The target is the SIS domain-containing protein from Mumia sp. ZJ1417.

Target sequence: MRNAADHSLDVLATEAAAIATATRVHVYAVSGSGVMARELELRLSRIGVACWTYADVHDGLVAAAQLSAPDVAIAISYSGETDETLDMLAIARDHGAGTVAITAGPRSRLAKLADHVLVTVAEETTFQDGPLASRHSELAVVEMLYLAVGQRAVRPRRPERRTRTTRTHPR

Starting minibinder: SAKEEIDEAKSKAQELMARINEKPLSPEERRRIDAEVAEFLSKFSELVAKYLPLVPGDDEEVRRALASALEAVMELLEAVARQ

This is the structural model for those sequences.
């Protein structure tokens, strides 16, 4: 039986390909998860991906309704039970966007809603521990995703070309 | 080789995990280990991105090595969480 790590590699490869060819990418997250959403947006924007974050549910719902294939919507929620984030991703999915969840809750409502899930490490909750493992895990997922997208965006797609052509995205 | 590079990363994750699990950490040791973990994870992410294009293909050796290394990294992160 394949383990969780092997499944995560498959999802990462699939989603990097989808993001590299997406017309638009949205990232939905509220509260503390908003920091990580902003990190992902900044990194994807650096490599030419049209990416926006939405932390306000009203703005996010309006924006999500504009999506269609081959757009991608990414939701970041530690528990996977954040109503605002679920609402935004659900609208994006209903309009045909590919959906990805980044969450420490593999059995959460968010994980069940999204087409694909990247699971982060759950943090043990004690007064002394703080959120270190969750932050490391989320950063690692964001960085792996960003770098994987960048690898695809800069690779030559096809060797056969007559004149200079754009090579910004795989076809 | 790709497998050698990936196996080295797996070994590094295991070394970090062993240090974390050896004894309770002082605040200074925790800060030092957090920095080492962050630096390692950044390099590991580059390694994953570099070899991820081989995962959908027929290179089962690289796929197994990547999955094994990622499993060790997840275990490292769990060890960090227990501190």
């Amino acid at each position: 039986m394949r383990n969780a790590a092997d499944h995560s590699l498959d999802v990462l490869a699939t989603e990097a390909a989808a993001i590299a060819t997406a017309t638009r990418v949205h990232v939905y997250a509220v509260s503390g998860s908003g920091v990580m959403a902003r990190e992902l947006e900044l990194r994807l924007s650096r490599i030419g991906v049209a990416c926006w974050t939405y932390a306000d549910v009203h703005d996010g719902l309006v924006a999500a309704a504009q999506l269609s294939a081959p757009d991608v919507a990414i939701a970041i929620s530690y528990s996977g039970e954040t109503d605002e984030t679920l609402d935004m991703l659900a609208i994006a999915r209903d309009h045909g966007a590919g959906t990805v969840a980044i969450t420490a809750g593999p059995r959460s409502r968010l994980a069940k809603l999204a087409d694909h899930v990247l699971v982060t490490v759950a943090e043990e909750t004690t007064f002394q521990d703080g959120p270190l493992a969750s932050r490391h895990s989320e950063l690692a997922v964001v960085e792996m995703l960003y770098l994987a997208v960048g690898q695809r965006a800069v690779r030559p797609r096809r060797p056969e070309r007559r004149t200079r052509t754009t090579r910004t995205h795989p076809r | 080789s790709a497998k050698e590079e990936i196996d080295e990363a797996k070994s590094k994750a295991q070394e970090l995990m062993a240090r974390i699990n050896e004894k309770p950490l002082s605040p200074e040791e925790r800060r030092r280990i957090d920095a080492e973990v962050a630096e390692f994870l950044s390099k590991f992410s580059e390694l994953v991105a570099k070899y991820l294009p081989l995962v959908p293909g027929d290179d089962e050796e690289v796929r197994r090595a990547l999955a094994s290394a990622l499993e060790a990294v997840m275990e490292l992160l769990e060890a960090v969480a227990r501190q």

Every structure and binding outcome here comes from a prediction model, not from measurement.

## Round 1: Two tyrosines

The binder's Leu41, on helix 2, goes to Tyr, and Met74, on helix 3, also goes to Tyr. The originals rest against the target's His136 and Ala5, respectively. The variant ranks far lower than the starting design, which remains the incumbent. The model cannot place it reliably on the target, perhaps because one or both rings are too bulky.

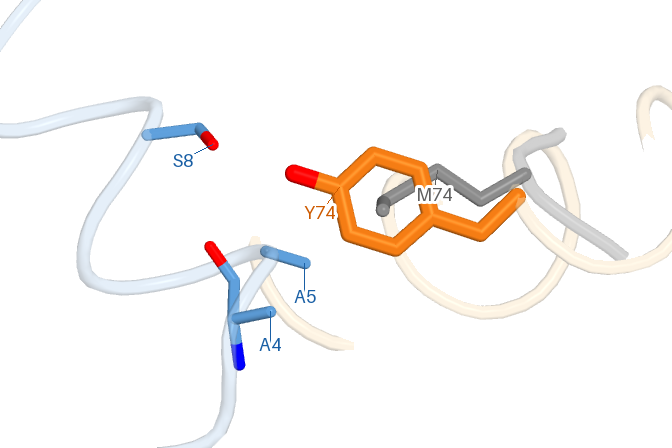
Met74 to Tyr, overlaid on the incumbent's pose near Ala4, Ala5 and Ser8, with the old side chain gray, the new one orange and target residues blue. Throughout, dashed lines are the polar contacts of just the one model drawn; a bond that most other predictions lack is treated as absent in the text.

## Round 2: Shorter hydrophobic side chains

Val48 to Ala and Leu66 to Val trim binder residues that touch the target's Met144 and Leu9, respectively. By the model, this design is much less likely to bind. No dependable pose emerges, and the missing carbon atoms may leave gaps in the hydrophobic interface.

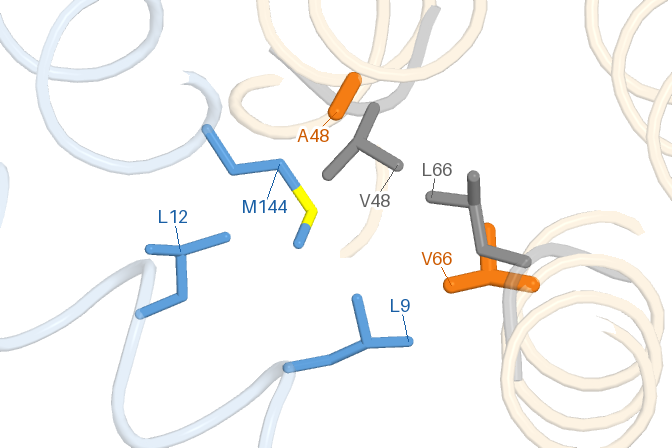
Val48 to Ala and Leu66 to Val, overlaid on the incumbent's pose beside target Leu9, Leu12 and Met144.

## Round 3: A proline and two polar residues

The mutations are Lys50 to Pro, Ala67 to Glu and Leu70 to Gln. Lys50 grazes the target's Gln151, Ala67 sits against its Asp6, and Leu70 covers its Ala5 and Leu9. The prediction puts the variant far behind, with its placement uncertain. Each change is suspect: proline disrupts helices, glutamate could repel Asp6, and glutamine makes a greasy contact polar.

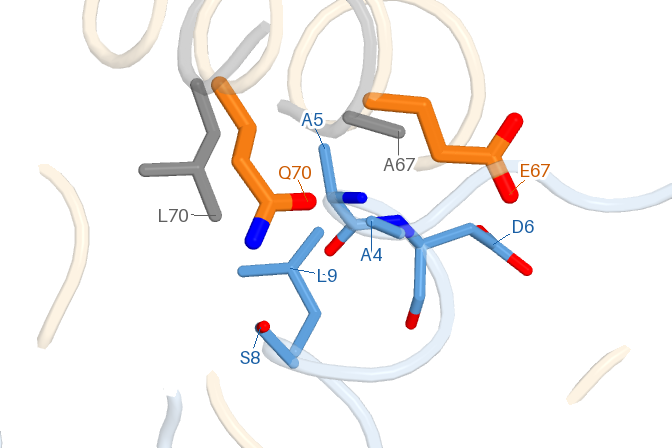
Leu70 to Gln and Ala67 to Glu, overlaid on the incumbent's pose near target Ala4, Ala5, Asp6, Ser8 and Leu9.

## Round 4: Larger residues on helix 3

Leu66 to Phe and Val80 to Ile add bulk where the binder meets the target's Leu9 and Ala133, respectively. The pair ranks much lower and yields no convincing complex. Together with round 2, this hints that position 66 needs leucine's size, although neither round changes it alone.

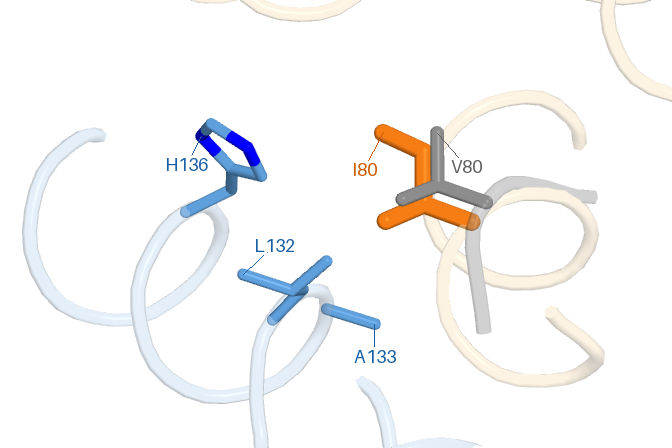
Val80 to Ile, overlaid on the incumbent's pose near target Leu132, Ala133 and His136.

## Round 5: Position 41 and the C-terminus

Leu41 to Met replaces a contact with the target's His136, while Gln83 to Tyr alters a binder residue with no consistent partner. The variant comes out behind in the prediction. Met41 loses His136 and only brushes the target's Ala140, and Tyr83 remains unengaged. Leucine's branched shape probably fits this spot better.

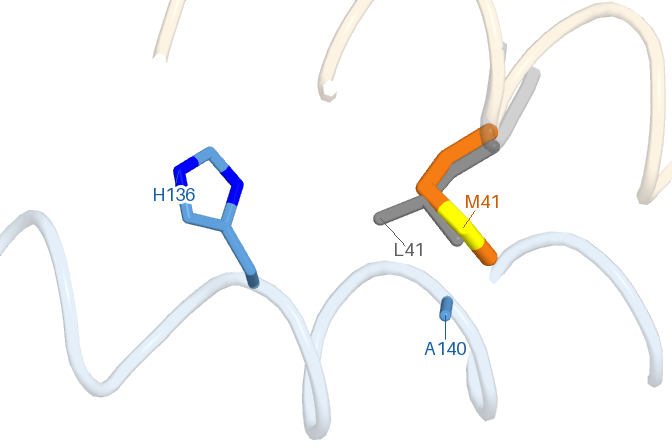
Leu41 to Met, with target His136 and Ala140.

## Round 6: Glycine, isoleucine and proline

Here Val48 goes to Gly, Glu71 to Ile and Val80 to Pro. Val48 and Val80 touch the target's Met144 and Ala133, and Glu71 hydrogen-bonds to its Asn3. Binding becomes far less likely, by the model, which finds no trustworthy arrangement. Glycine and proline may weaken the helices, and isoleucine's side chain cannot hydrogen-bond.

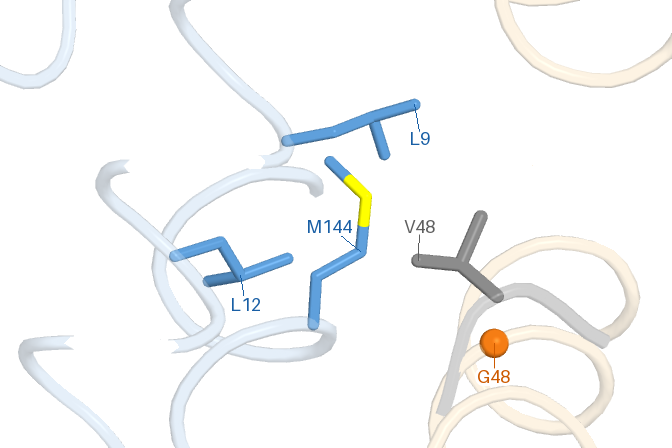
Val48 to Gly, overlaid on the incumbent's pose near target Leu9, Leu12 and Met144.

## Round 7: A serine and a charge reversal

Ala38 to Ser and Glu78 to Arg alter binder residues that just reach the target's His136 and Val121, respectively. This design ranks higher and becomes the incumbent, carrying both mutations forward.

Ser38 stays marginal, but Arg78 lies against Val121, plausibly using its long hydrocarbon stem. Elsewhere, the binder's Leu77 gains contact with His136, and its Asp34 loses the target's Leu132. Neither mutation is tested alone, so the credit is shared.

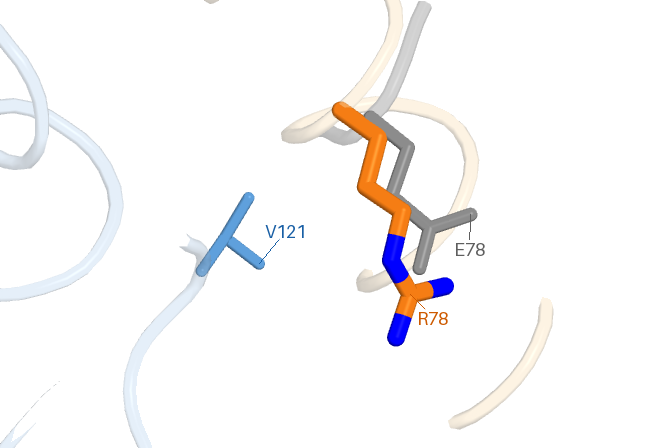
Glu78 to Arg, with target Val121.

## Round 8: Three arginines

Arg63 goes to Lys, Arg78 back to Glu, and Arg82 to Gln. Arg63 forms salt bridges with the target's Asp6 and Asp10, despite touching its like-charged Arg2. Arg78 contacts the target's Val121, and Arg82 skims its Glu124.

The variant falls far behind in the prediction and has no settled pose. Since the starting design tolerates Glu78, that reversal seems insufficient as an explanation. Lysine may bridge two aspartates less well than arginine's broad, forked tip.

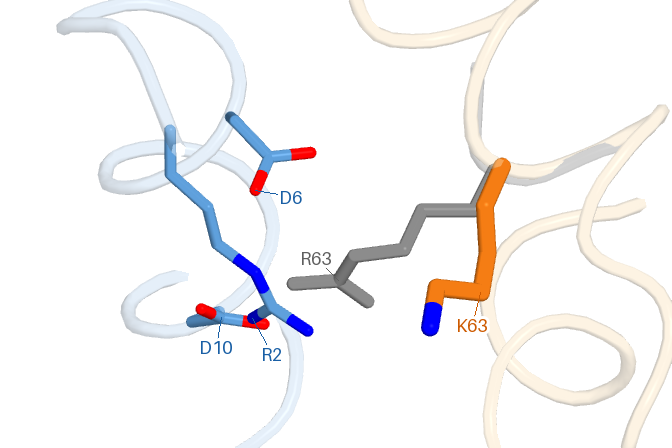
Arg63 to Lys, overlaid on the incumbent's pose near target Arg2, Asp6 and Asp10.

## Round 9: A change in each helix

The mutations are Glu5 to Leu, Val48 to Leu and Leu77 to Met. The binder's Glu5 has no regular partner, Val48 meets the target's Met144, and Leu77 spans its Val121, His136 and Ser137. The result ranks far lower. With the docking uncertain, disturbed packing at 48 or 77 is only a guess.

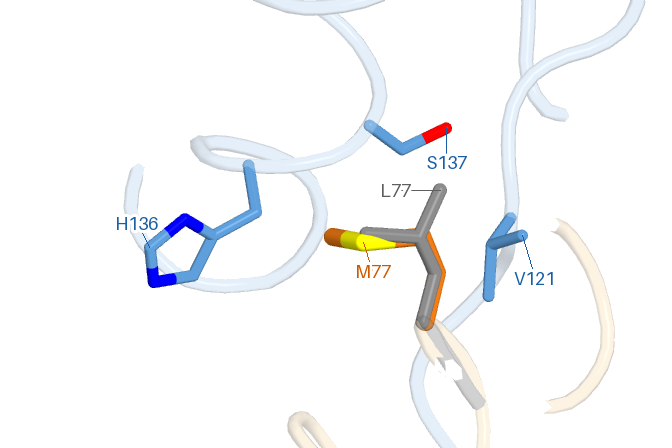
Leu77 to Met, overlaid on the incumbent's pose near target Val121, His136 and Ser137.

## Round 10: Positions 48 and 75

Val48 to Leu returns, again replacing the contact with the target's Met144, alongside Glu75 to Arg, at a binder position without lasting target contacts. The model rates binding as much less likely and offers no reliable pose. Leu48 is the common suspect in this round and the previous one, though its companions could matter too.

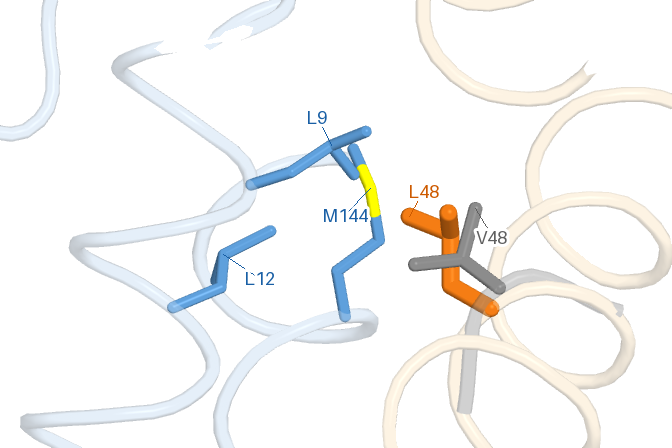
Val48 to Leu, overlaid on the incumbent's pose near target Leu9, Leu12 and Met144.

## Round 11: Serines in and out

Ala9 goes to Ser, Ser42 to Gln and Ser45 to Ala. The binder's Ala9 makes no regular target contact, Ser42 hydrogen-bonds to the target's Glu143, and Ser45 sits against Glu143 and Met144. The trio comes out ahead in the prediction and forms the new incumbent.

Ala45 keeps both contacts, Gln42 merely brushes the target's Glu143 and Leu147, and Ser9 stays unengaged. The hydrogen bond therefore looks dispensable. Alanine may help by stabilizing the helix and presenting a nonpolar face to Met144, but its contribution is not isolated.

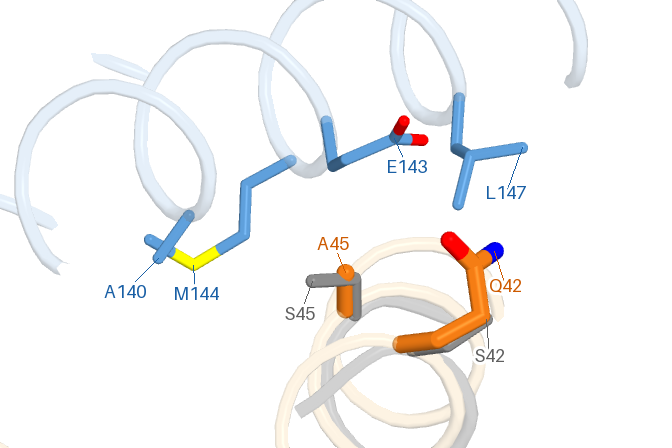
Ser45 to Ala and Ser42 to Gln, with target Ala140, Glu143, Met144 and Leu147.

## Round 12: Positions 42 and 74

Gln42 to Leu and Met74 to Arg replace light contacts, the first with the target's Glu143 and Leu147, the second now with its Val121. The ranking is essentially unchanged, so the incumbent stays.

Leu42 rests on Glu143, while Arg74 hydrogen-bonds to the target's Ser8 and leans on Val121. The binder's Ala67 also picks up the target's Ala5. Why these extra contacts bring no predicted gain is unclear.

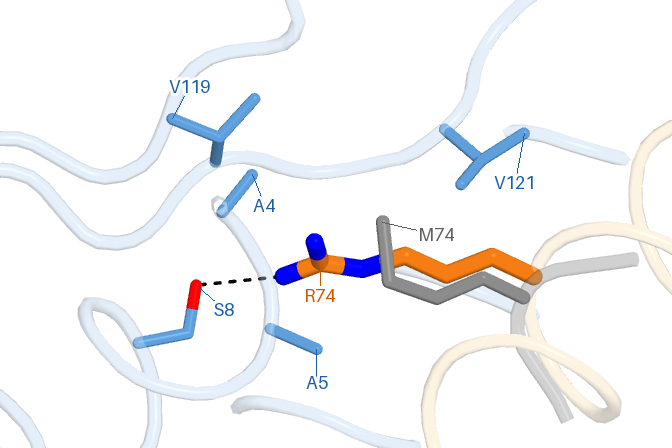
Met74 to Arg, with target Ala4, Ala5, Ser8, Val119 and Val121.

## Round 13: Positions 56 and 74

Pro56 to Glu changes a helix 2 residue with no consistent target contact, and Met74 to Gln changes one that grazes the target's Val121. By the model, the variant is more likely to bind, and both mutations enter the incumbent.

Glu56 lies against the target's Ala13 and forms a salt bridge with its Arg152, while Gln74 only skims its Ala5 and Ser8. The new charge pair is the likeliest explanation, though removing proline may also help the helix.

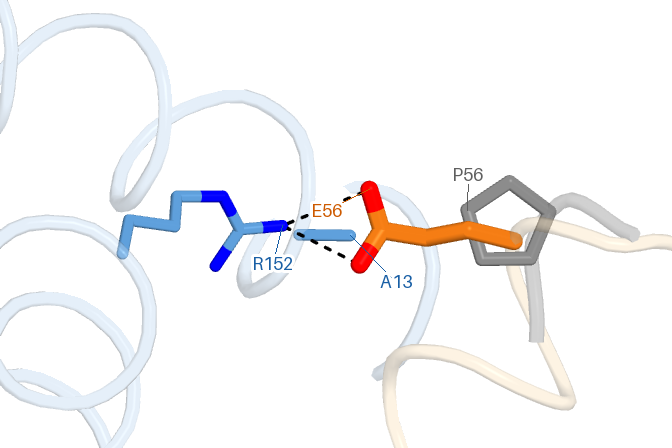
Pro56 to Glu, with target Ala13 and Arg152.

## Round 14: An aspartate and a methionine

Gln42 goes to Asp and Leu52 to Met. Gln42 lightly touches the target's Glu143 and Leu147, and Leu52 covers its Leu12 and Ala13. This variant ranks lower. Met52 keeps both contacts, but Asp42 puts negative charge beside Glu143. Repulsion is a plausible cause, since uncharged serine, glutamine and leucine all appear tolerated there.

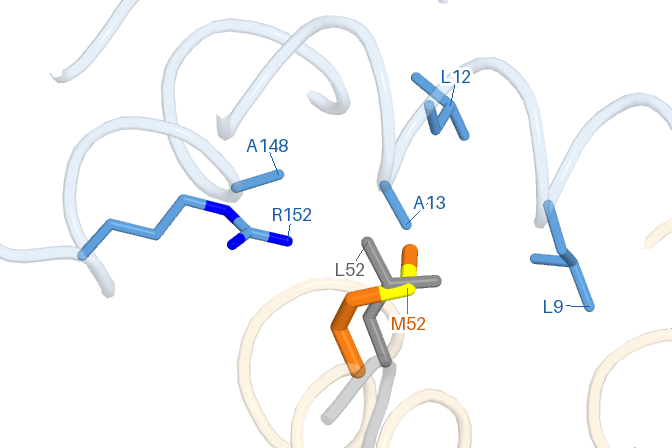
Leu52 to Met, with target Leu9, Leu12, Ala13, Ala148 and Arg152.

## Round 15: An amide and two branched residues

The mutations are Asp34 to Asn, Ala45 to Val and Ala81 to Ile. Asp34 now hydrogen-bonds to the target's His136, Ala45 meets its Glu143 and Met144, and Ala81 just reaches its Thr125. The design comes out far behind in the prediction.

Asn34 loses the hydrogen bond. Val45 adds the target's Ala140, and Ile81 reaches its Val121, Ala122, Glu123 and Ala133. Other contacts shift: the binder's Glu60 pairs with the target's Arg2, but Glu46 and Leu70 lose the target's Leu147 and Leu9. The added bulk may be prying the helices out of place.

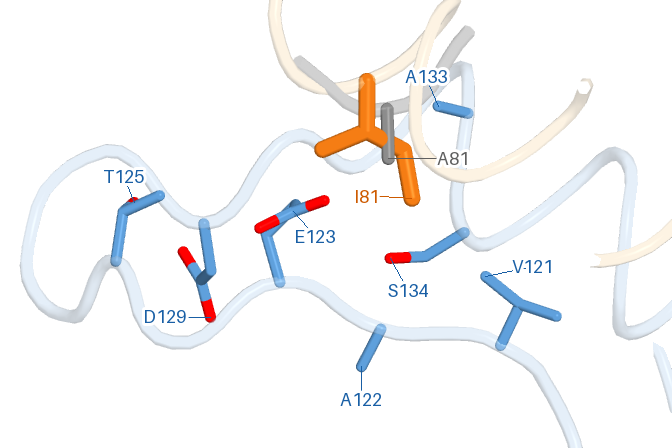
Ala81 to Ile, with target Val121, Ala122, Glu123, Thr125, Asp129, Ala133 and Ser134.

## Round 16: Two charge reversals

Glu56 to Arg and Glu71 to Lys replace the binder's salt bridge to the target's Arg152 and its hydrogen bond to Asn3. The model judges the variant less likely to bind. Arg56 still touches the target's Ala13 and Lys71 brushes its Ala5, but both polar links are gone, which probably explains the drop.

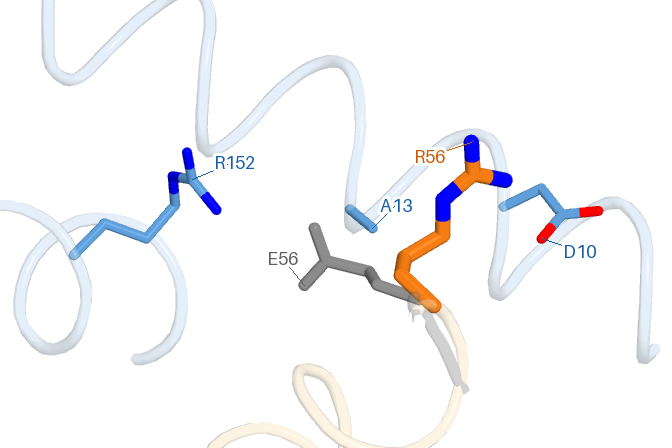
Glu56 to Arg, with target Asp10, Ala13 and Arg152.

## Round 17: Two valines

Val37 to Thr and Val48 to Leu change binder residues facing the target's His136 and Met144, respectively. The pair ranks lower.

Thr37 retains His136. Leu48 now appears in a docked pose, touching the target's Leu9, Leu12 and Met144, and the binder's Phe44 also meets Met144. Leucine can evidently be accommodated, yet every variant carrying it trails. It may fit less comfortably than valine, or threonine's polarity may be costly here.

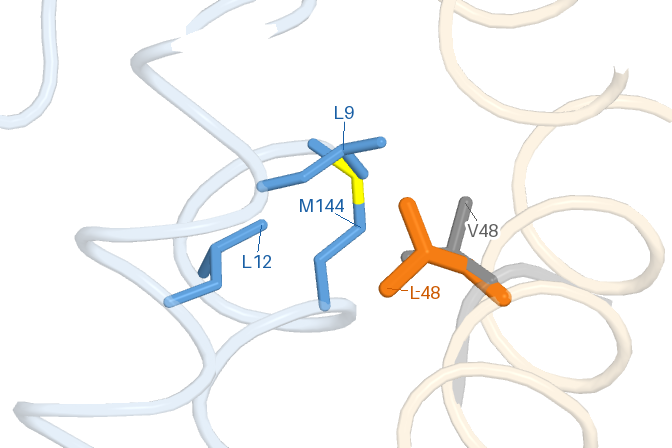
Val48 to Leu, with target Leu9, Leu12 and Met144.

## Round 18: Aromatic substitutions

Phe44 goes to Tyr, Arg63 to Phe and Leu70 to Phe. Phe44 grazes the target's Met144, Arg63 bridges its Asp6 and Asp10, and Leu70 covers its Ala5 and Leu9. The prediction leaves this design far behind.

The binder adopts a different pose: Phe63 meets the target's Leu147, Ala148 and Gln151, Phe70 meets its Ala140, Val141 and Met144, and Tyr44 has no stable partner. Losing the salt bridges while adding bulk probably undoes the original fit.

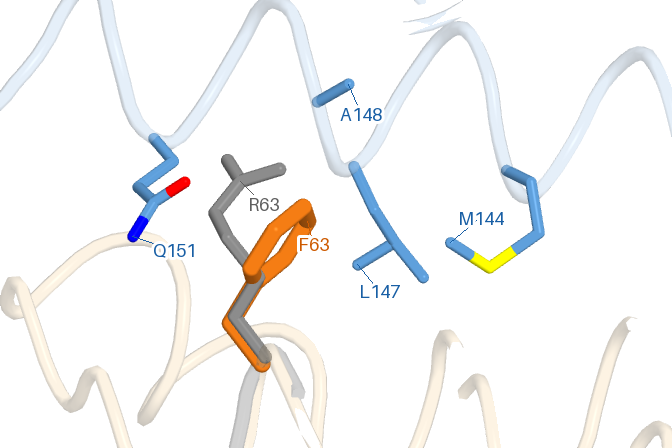
Arg63 to Phe, with the old binder overlaid on the new pose near target Met144, Leu147, Ala148 and Gln151.

## What the target wants

The best design is the round 13 incumbent, which ranks far higher than the start and has a confidently predicted interface. It carries Ala9 to Ser, Ala38 to Ser, Ser42 to Gln, Ser45 to Ala, Pro56 to Glu, Met74 to Gln and Glu78 to Arg.

Final sequence: SAKEEIDESKSKAQELMARINEKPLSPEERRRIDAEVSEFLQKFAELVAKYLPLVEGDDEEVRRALASALEAVQELLRAVARQ

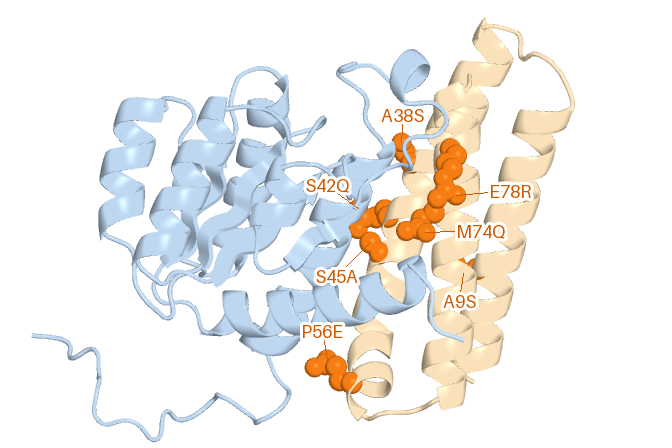
The final complex, with the target pale blue, the binder pale orange and side chains that differ from the start as orange spheres.

Because mutations come in groups, preferences at single positions are inferences. The predictions favor a closely fitted aliphatic face on binder helices 2 and 3. Val37, Leu41 and Leu77 surround the target's His136, Val48 meets its Met144, and Leu52, Leu66 and Leu70 cover its stretch from Ala5 to Ala13. Small alanines suit binder positions 45, 49 and 67.

Around that face, the model prefers complementary polar partners: Arg63 for the target's Asp6 and Asp10, Glu56 for its Arg152, Glu71 for its Asn3 and Asp34 for its His136. Arg78 adds a long side chain against the target's Val121, and position 74 accepts several flexible residues.

The predictions argue against aromatic rings or resized side chains in the core, new prolines or glycines within the helices, negative charge beside the target's Glu143, and giving up the salt bridges. Extra contacts appear useful only when the existing fit survives.